Side-chain replacements in a minibinder against a Pontibacillus PepSY domain-containing protein

Target, the PepSY domain-containing protein or one domain of it: MNMKKAGITILVLAIMVFLFEHQKPVLSTSEAVIQTVKCLNDPPGDLGIQPMNIKVESLTSEHISKTHLVEKSGLWNNITNRREWEITLHFNGKHTTVIVDAYTGECVSVYGPLS

Starting binder: SLEEAYNKFKNYRINYKGLSEEEIVDALIIRSDALKIMEGGPTLEKVNEAIDLVEEAIQESQDRPKLVEKLEEIKSLLEEVKAALQ

All structures and outcomes described here were computed, and none was confirmed by experiment.

Round 1. The model suggested that D26E/I29P left affinity far lower than before. In the binder's second helix, Asp26 had hydrogen-bonded to target Ser30, and Ile29 had rested against target Thr29 and Ser30. The variant could not be placed reliably. Proline may have distorted the helix, although the longer glutamate could also have contributed.

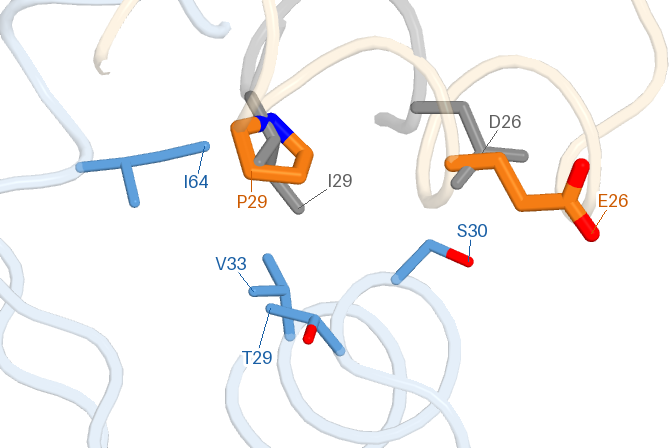
D26E/I29P overlaid on the earlier pose near target Thr29 and Ser30, with old side chains gray, new ones orange and target residues blue. Dashes in these pictures mark polar contacts in a single prediction; the text goes by what most predictions agree on, which may be fewer bonds.

Round 2. Y16H/L28F rendered the binder much less potent in predicted binding. Binder Tyr16, in a loop, had lain against target Glu57 and hydrogen-bonded to the backbone of Leu59. Leu28, in the second helix, had touched target Leu59, Thr60, Ser61 and Ile64, with a backbone hydrogen bond to Ser61. No dependable pose emerged to show which replacement was responsible.

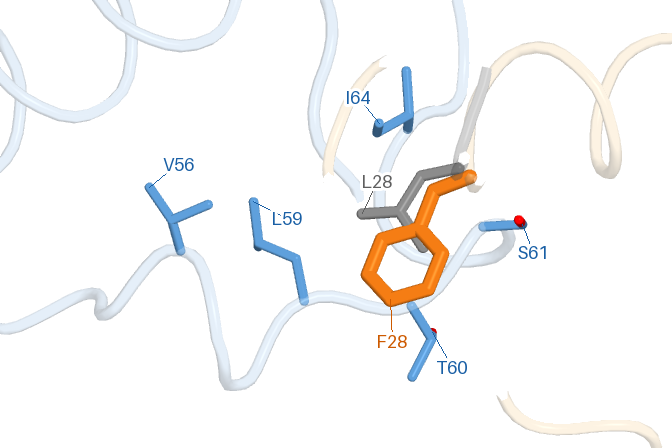
L28F overlaid on the earlier pose beside target Leu59, Thr60, Ser61 and Ile64.

Round 3. Seemingly, the E22F/L28A variant's computed affinity was far below that of the running best. Binder Glu22, in the second helix, had met target Ile34 and sat near the like-charged Glu31. Phenylalanine removed that charge but added bulk, while alanine removed most of Leu28's packing surface. The variant's position on the target was uncertain, and the effects could not be separated.

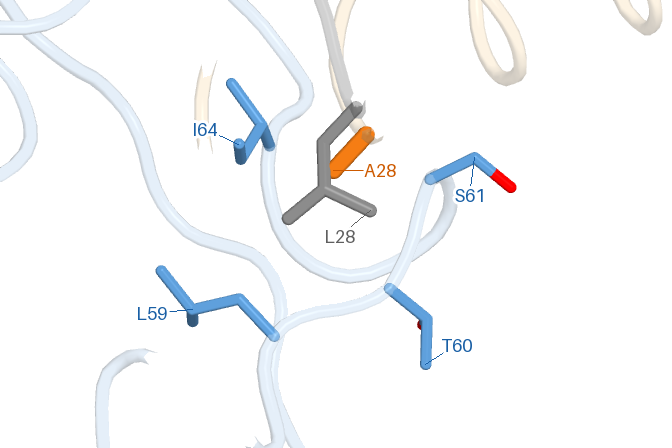
L28A with target Leu59, Thr60, Ser61 and Ile64.

Round 4. The predicted consequence of R13L/L28V was greatly weakened binding, with no reliable pose. Arg13, in the binder's loop, had formed a salt bridge with target Glu62, which leucine could not make. That loss may have mattered, but position 28 was shortened at the same time.

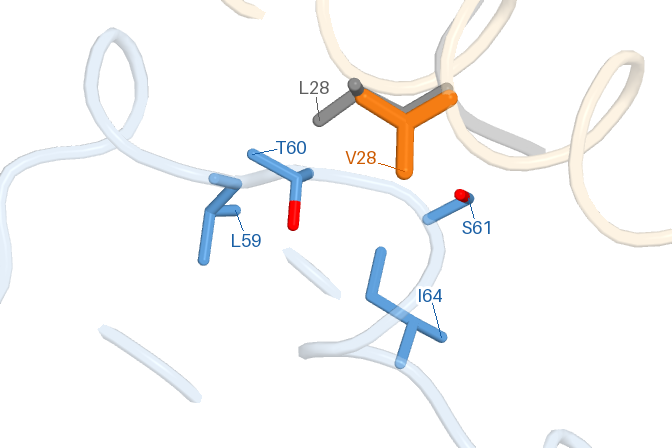
L28V with target Leu59, Thr60, Ser61 and Ile64.

Round 5. The model suggested that E22Q/I29L raised affinity. Binder Gln22 exchanged the glutamate's contact with target Ile34 for a hydrogen bond to Ser30, and no longer brought a negative charge near Glu31. Binder Leu29 kept the contacts with target Thr29 and Ser30 and also reached Ile64. Relieved repulsion and wider packing could each have helped, and both replacements entered the running best.

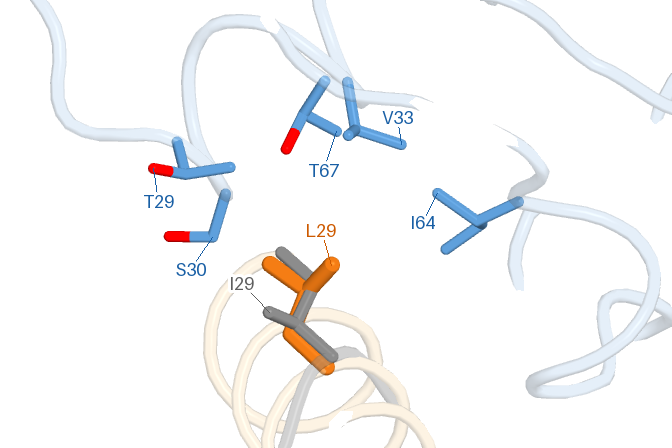
I29L with target Thr29, Ser30 and Ile64.

Round 6. Q22H/L28R made the binder far less potent in the prediction, and no trustworthy pose was found. Histidine replaced the glutamine that had bonded to target Ser30, while arginine put a charge where leucine had met target Leu59 and Ile64. Charge beside those nonpolar side chains was plausibly costly, though it was not tested alone.

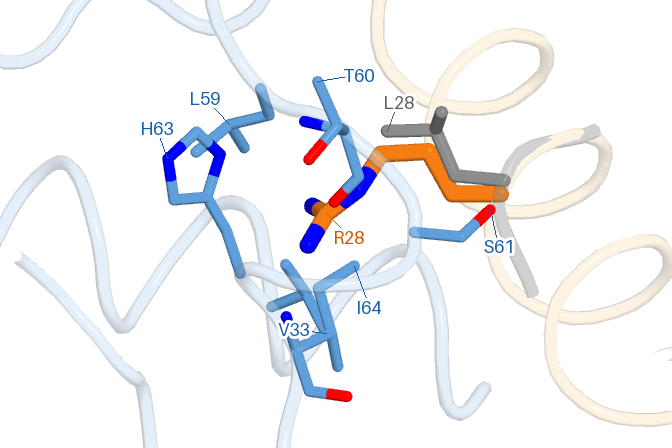
L28R overlaid on the earlier pose near target Leu59, Thr60, Ser61 and Ile64.

Round 7. The E21R variant's modelled affinity was lower than that of the running best. Binder Glu21, in the second helix, had touched target Val56 close to the like-charged Glu57. Arginine kept the Val56 contact and formed a salt bridge with Glu57, but binder Ile24 lost its own contact with Val56. The new charge pair evidently did not make up for other changes, perhaps including that lost packing.

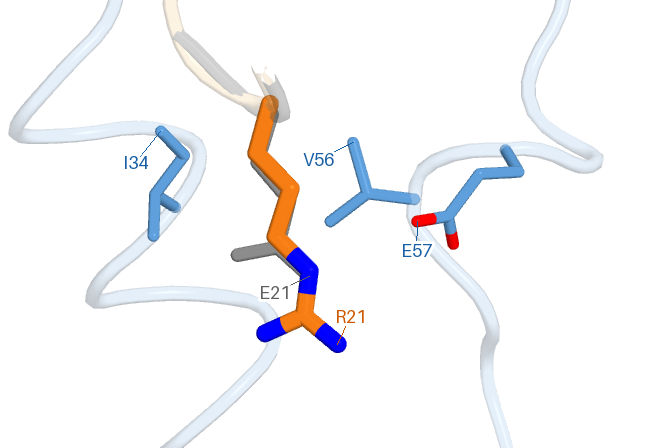
E21R with target Ile34, Val56 and Glu57.

Round 8. The computed consequence of V25L/L28V was much weaker binding. Binder Val25, in the second helix, had sat against target Ser30, Val33 and Ile34, and leucine extended to Val56 and Leu59 as well. Binder Val28 kept Thr60 and Ser61 but lost Leu59 and Ile64. Although binder Ser32 gained contact with Ser61, Tyr16 lost its hydrogen bond and Ile24 left Val56. The larger residue at 25 may have displaced its neighbours.

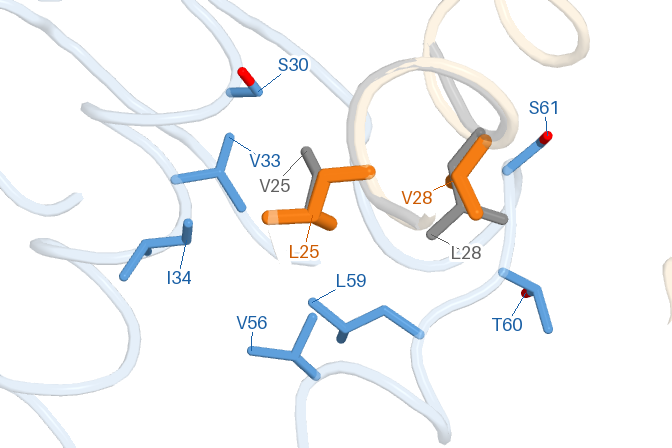
V25L/L28V with target Ser30, Val33, Ile34, Val56, Leu59, Thr60 and Ser61.

Round 9. The model suggested that Y16G left affinity far lower, and the variant had no well-defined pose. Glycine offered no side chain to lie against target Glu57 or reach the backbone of Leu59, and it may also have loosened the binder's loop. As a lone replacement, it pointed to the value of a substantial side chain here.

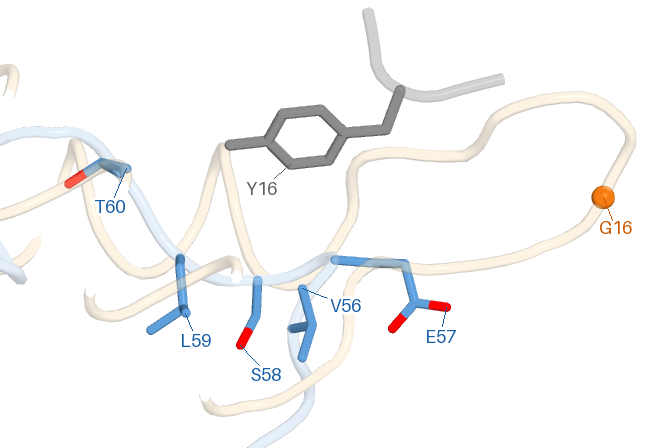
Y16G overlaid on the earlier pose near target Glu57 and Leu59.

Round 10. Q22W/V25T was predicted to render the binder much less potent. Tryptophan put a large ring in place of the amide bonded to target Ser30, and threonine brought a hydroxyl to the position facing the nonpolar Val33 and Ile34. Either could have been unfavorable, and no credible pose was available to distinguish them.

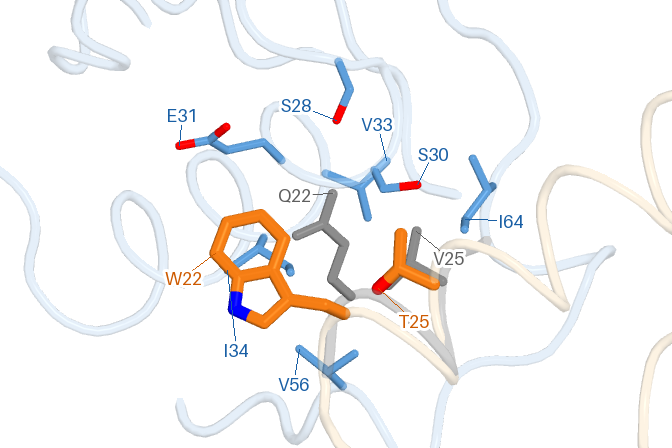
Q22W/V25T with target Ser30, Glu31, Val33 and Ile34.

Round 11. Seemingly, the I24V variant's predicted affinity was lower than that of the running best. This residue of the binder's second helix touched target Val56 both before and after. Valine's smaller nonpolar surface may have mattered, but the contacts themselves did not explain the decline.

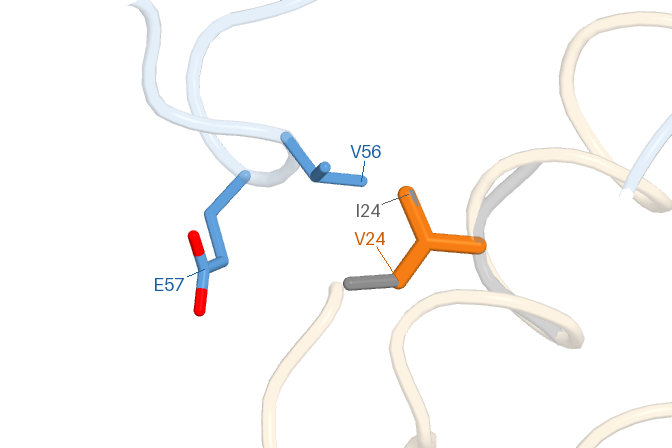
I24V with target Val56 and Glu57.

Round 12. The modelled consequence of E21D was essentially preserved binding. The shorter aspartate still touched target Val56, added Ile34 and remained near the like-charged Glu57. Together with round 7, this suggested that an acid was tolerated here despite its neighbour. The running best kept Glu21.

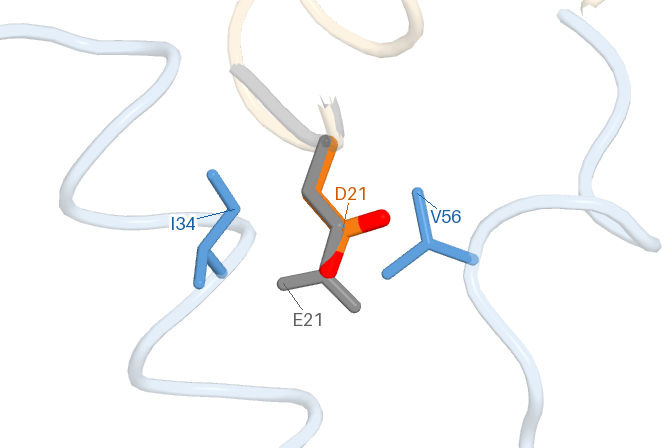
E21D with target Ile34 and Val56.

Round 13. The model suggested that R31H left affinity higher than before. In the running best, Arg31 of the second helix had hydrogen-bonded to target Ser61 and paired with Glu62. Histidine gave up the salt bridge, kept the hydrogen bond and settled against Ser61, while binder Leu28 lost its packing there. A compact polar ring apparently suited this spot better than a long, flexible cation. His31 was carried forward.

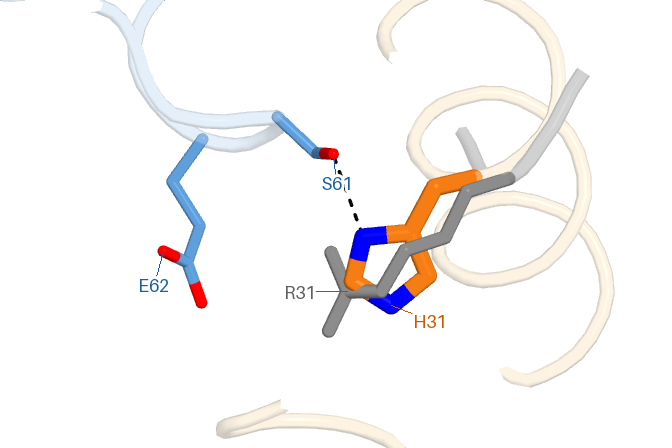
R31H with target Ser61 and Glu62.

Round 14. I24T/K36R rendered the binder less potent in predicted binding. Binder Thr24 only grazed target Val56, against which isoleucine had packed. Further along the helix, Lys36 had hydrogen-bonded to the backbone of target Ser65, whereas arginine merely brushed Ile64 and Ser65. Either loss could have accounted for the decline.

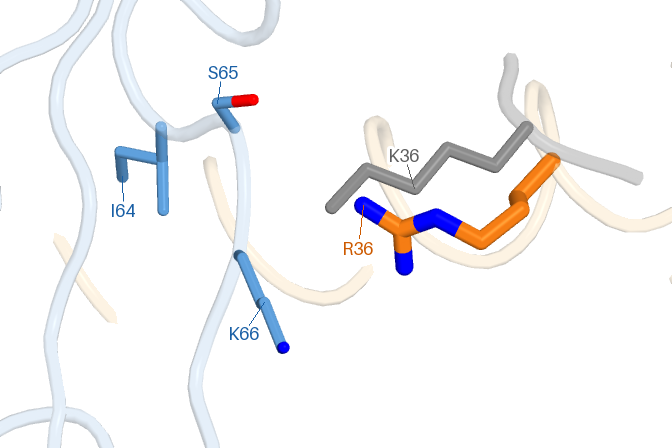
K36R with target Ile64, Ser65 and Lys66.

Round 15. The Q22L/L28Y variant's computed affinity fell below that of the running best. Binder Gln22 had by then been hydrogen-bonding to target Ser28 and Ser30, and leucine substituted packing on Ser30, Glu31 and Ile34. Binder Tyr28 touched target Leu59, Thr60 and Ser61 but lost Ile64 and the backbone bond to Ser61. Binder Tyr16 also lost its hydrogen bond, Ile24 left Val56 and Val25 left Ile34, suggesting that the pair had unsettled the wider interface.

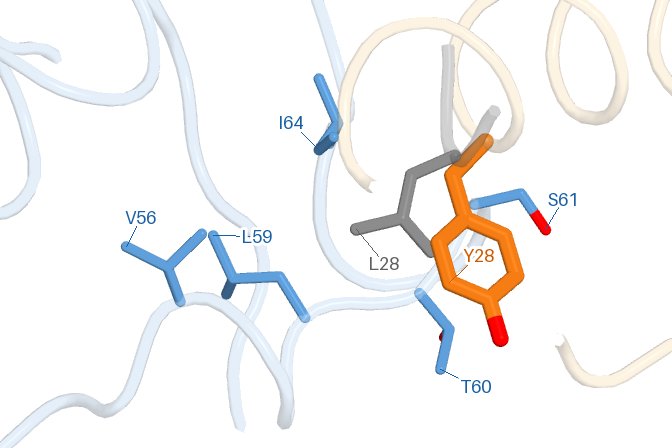
L28Y with target Leu59, Thr60, Ser61 and Ile64.

Round 16. The predicted consequence of V25A/L35K was roughly unchanged binding. Binder Ala25 kept target Ser30 and Ile34 but lost Val33. In the same helix, Leu35 had scarcely reached target Ser61, whereas lysine hydrogen-bonded to it and formed a salt bridge with Glu62. Binder Gln22, Ile24 and Leu29 picked up Ile34, Glu57 and Val33 respectively, while Leu28 lost its backbone bond. Gains and losses may have cancelled, and neither replacement was retained.

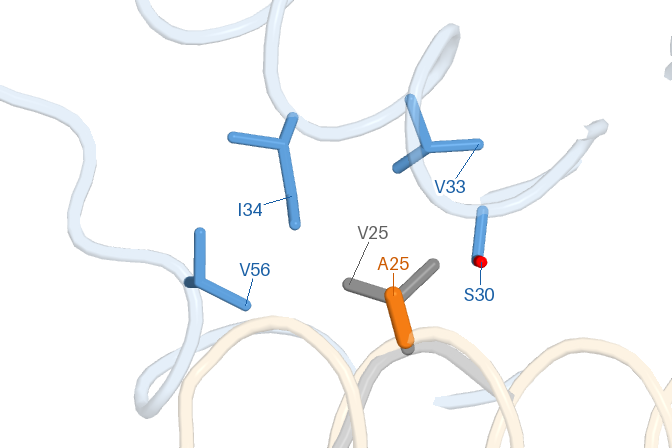
V25A with target Ser30, Val33 and Ile34.

Round 17. The model suggested that I14F left affinity about where it was. Neither side chain at this position in the binder's loop made lasting contact with the target, which probably explained the indifference. Ile14 stayed.

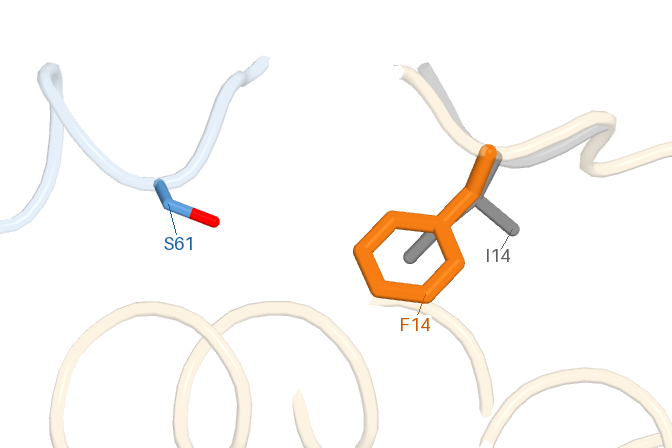
I14F with target Ser61.

Round 18. Y16R rendered the binder neither appreciably more nor less potent in the prediction. Like tyrosine, arginine lay against target Glu57 and bonded to the backbone of Leu59. It added a bond to the backbone of Glu57, while binder Ile24 lost Val56. An aromatic ring thus appeared dispensable, but the replacement was not kept.

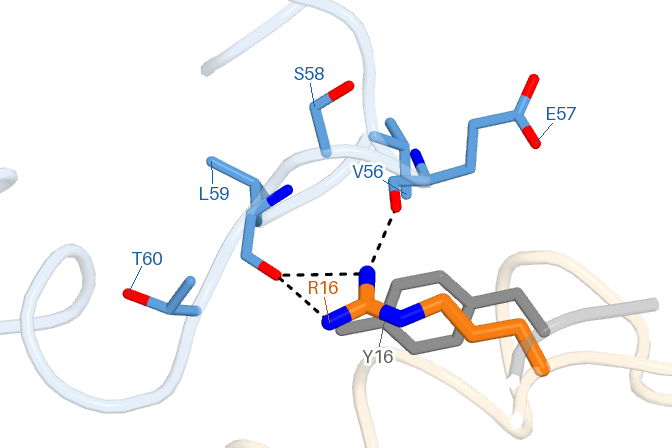
Y16R with target Glu57 and Leu59.

Round 19. Seemingly, the Y16H/L28V variant's modelled affinity was higher than that of the running best. Binder His16 kept target Glu57 without the hydrogen bond to Leu59, Val28 retained only Thr60, and Ile24 shifted from Val56 to Glu57. These sparser contacts did not explain the gain. Each replacement had earlier appeared in much poorer variants, so its effect probably depended on the accompanying residues. Both were kept.

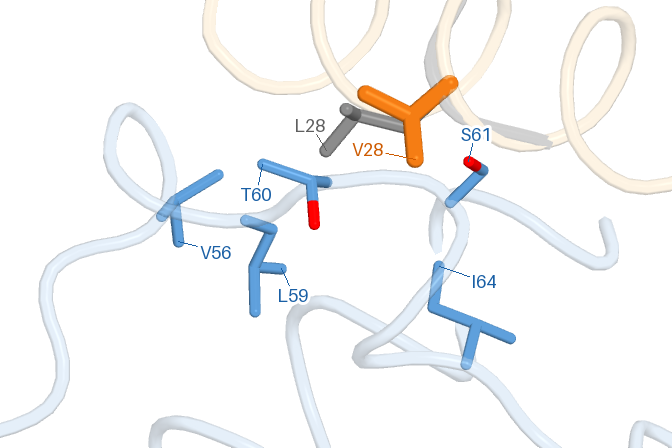
L28V with target Leu59, Thr60, Ser61 and Ile64.

The best design overall carried Y16H/E22Q/L28V/I29L/R31H. It had a confidently modelled interface and was predicted to bind far better than the starting design.

Its sequence: SLEEAYNKFKNYRINHKGLSEQEIVDAVLIHSDALKIMEGGPTLEKVNEAIDLVEEAIQESQDRPKLVEKLEEIKSLLEEVKAALQ

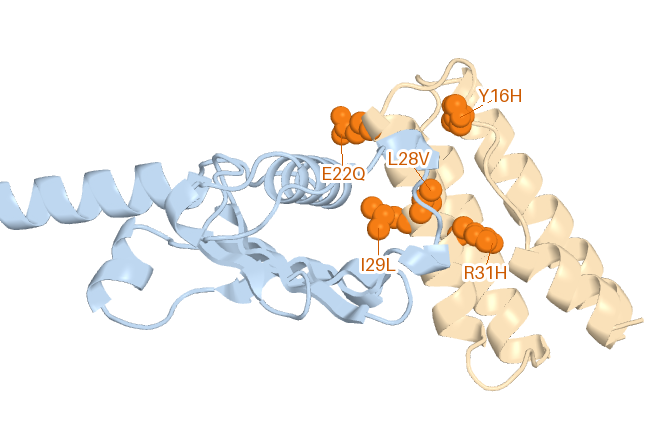
The final complex, with the target pale blue, the binder pale orange and the side chains that differ from the start shown as orange spheres.

The predictions favored a binder whose second helix presented moderately sized aliphatic side chains among hydrogen-bonding ones. Val25 covered target Ser30, Val33 and Ile34, Leu29 met Thr29, Ser30 and Ile64, and Val28 touched Thr60. At position 24, isoleucine was preferred to valine. Around these, a neutral amide at 22 bonded to target Ser28 and Ser30, Asp26 to Ser30, and Lys36 to the backbone of Ser65, while His31 and Ser32 met Ser61. In the binder's loop, Arg13 paired with target Glu62, and position 16 needed a side chain to lie against Glu57, whether tyrosine, arginine or, together with Val28, histidine.

The clearest things to avoid were glycine at 16, arginine at 21 and valine at 24, each unfavorable alone. Proline at 29, aromatic or leucine residues at 22, leucine or threonine at 25, and aromatic, arginine or alanine residues at 28 fared poorly too, though all were tested only in pairs. Salt bridges and additional contacts did not by themselves raise predicted affinity, and the favored design relied mostly on compact side chains beside the target's serines, threonines and nonpolar residues.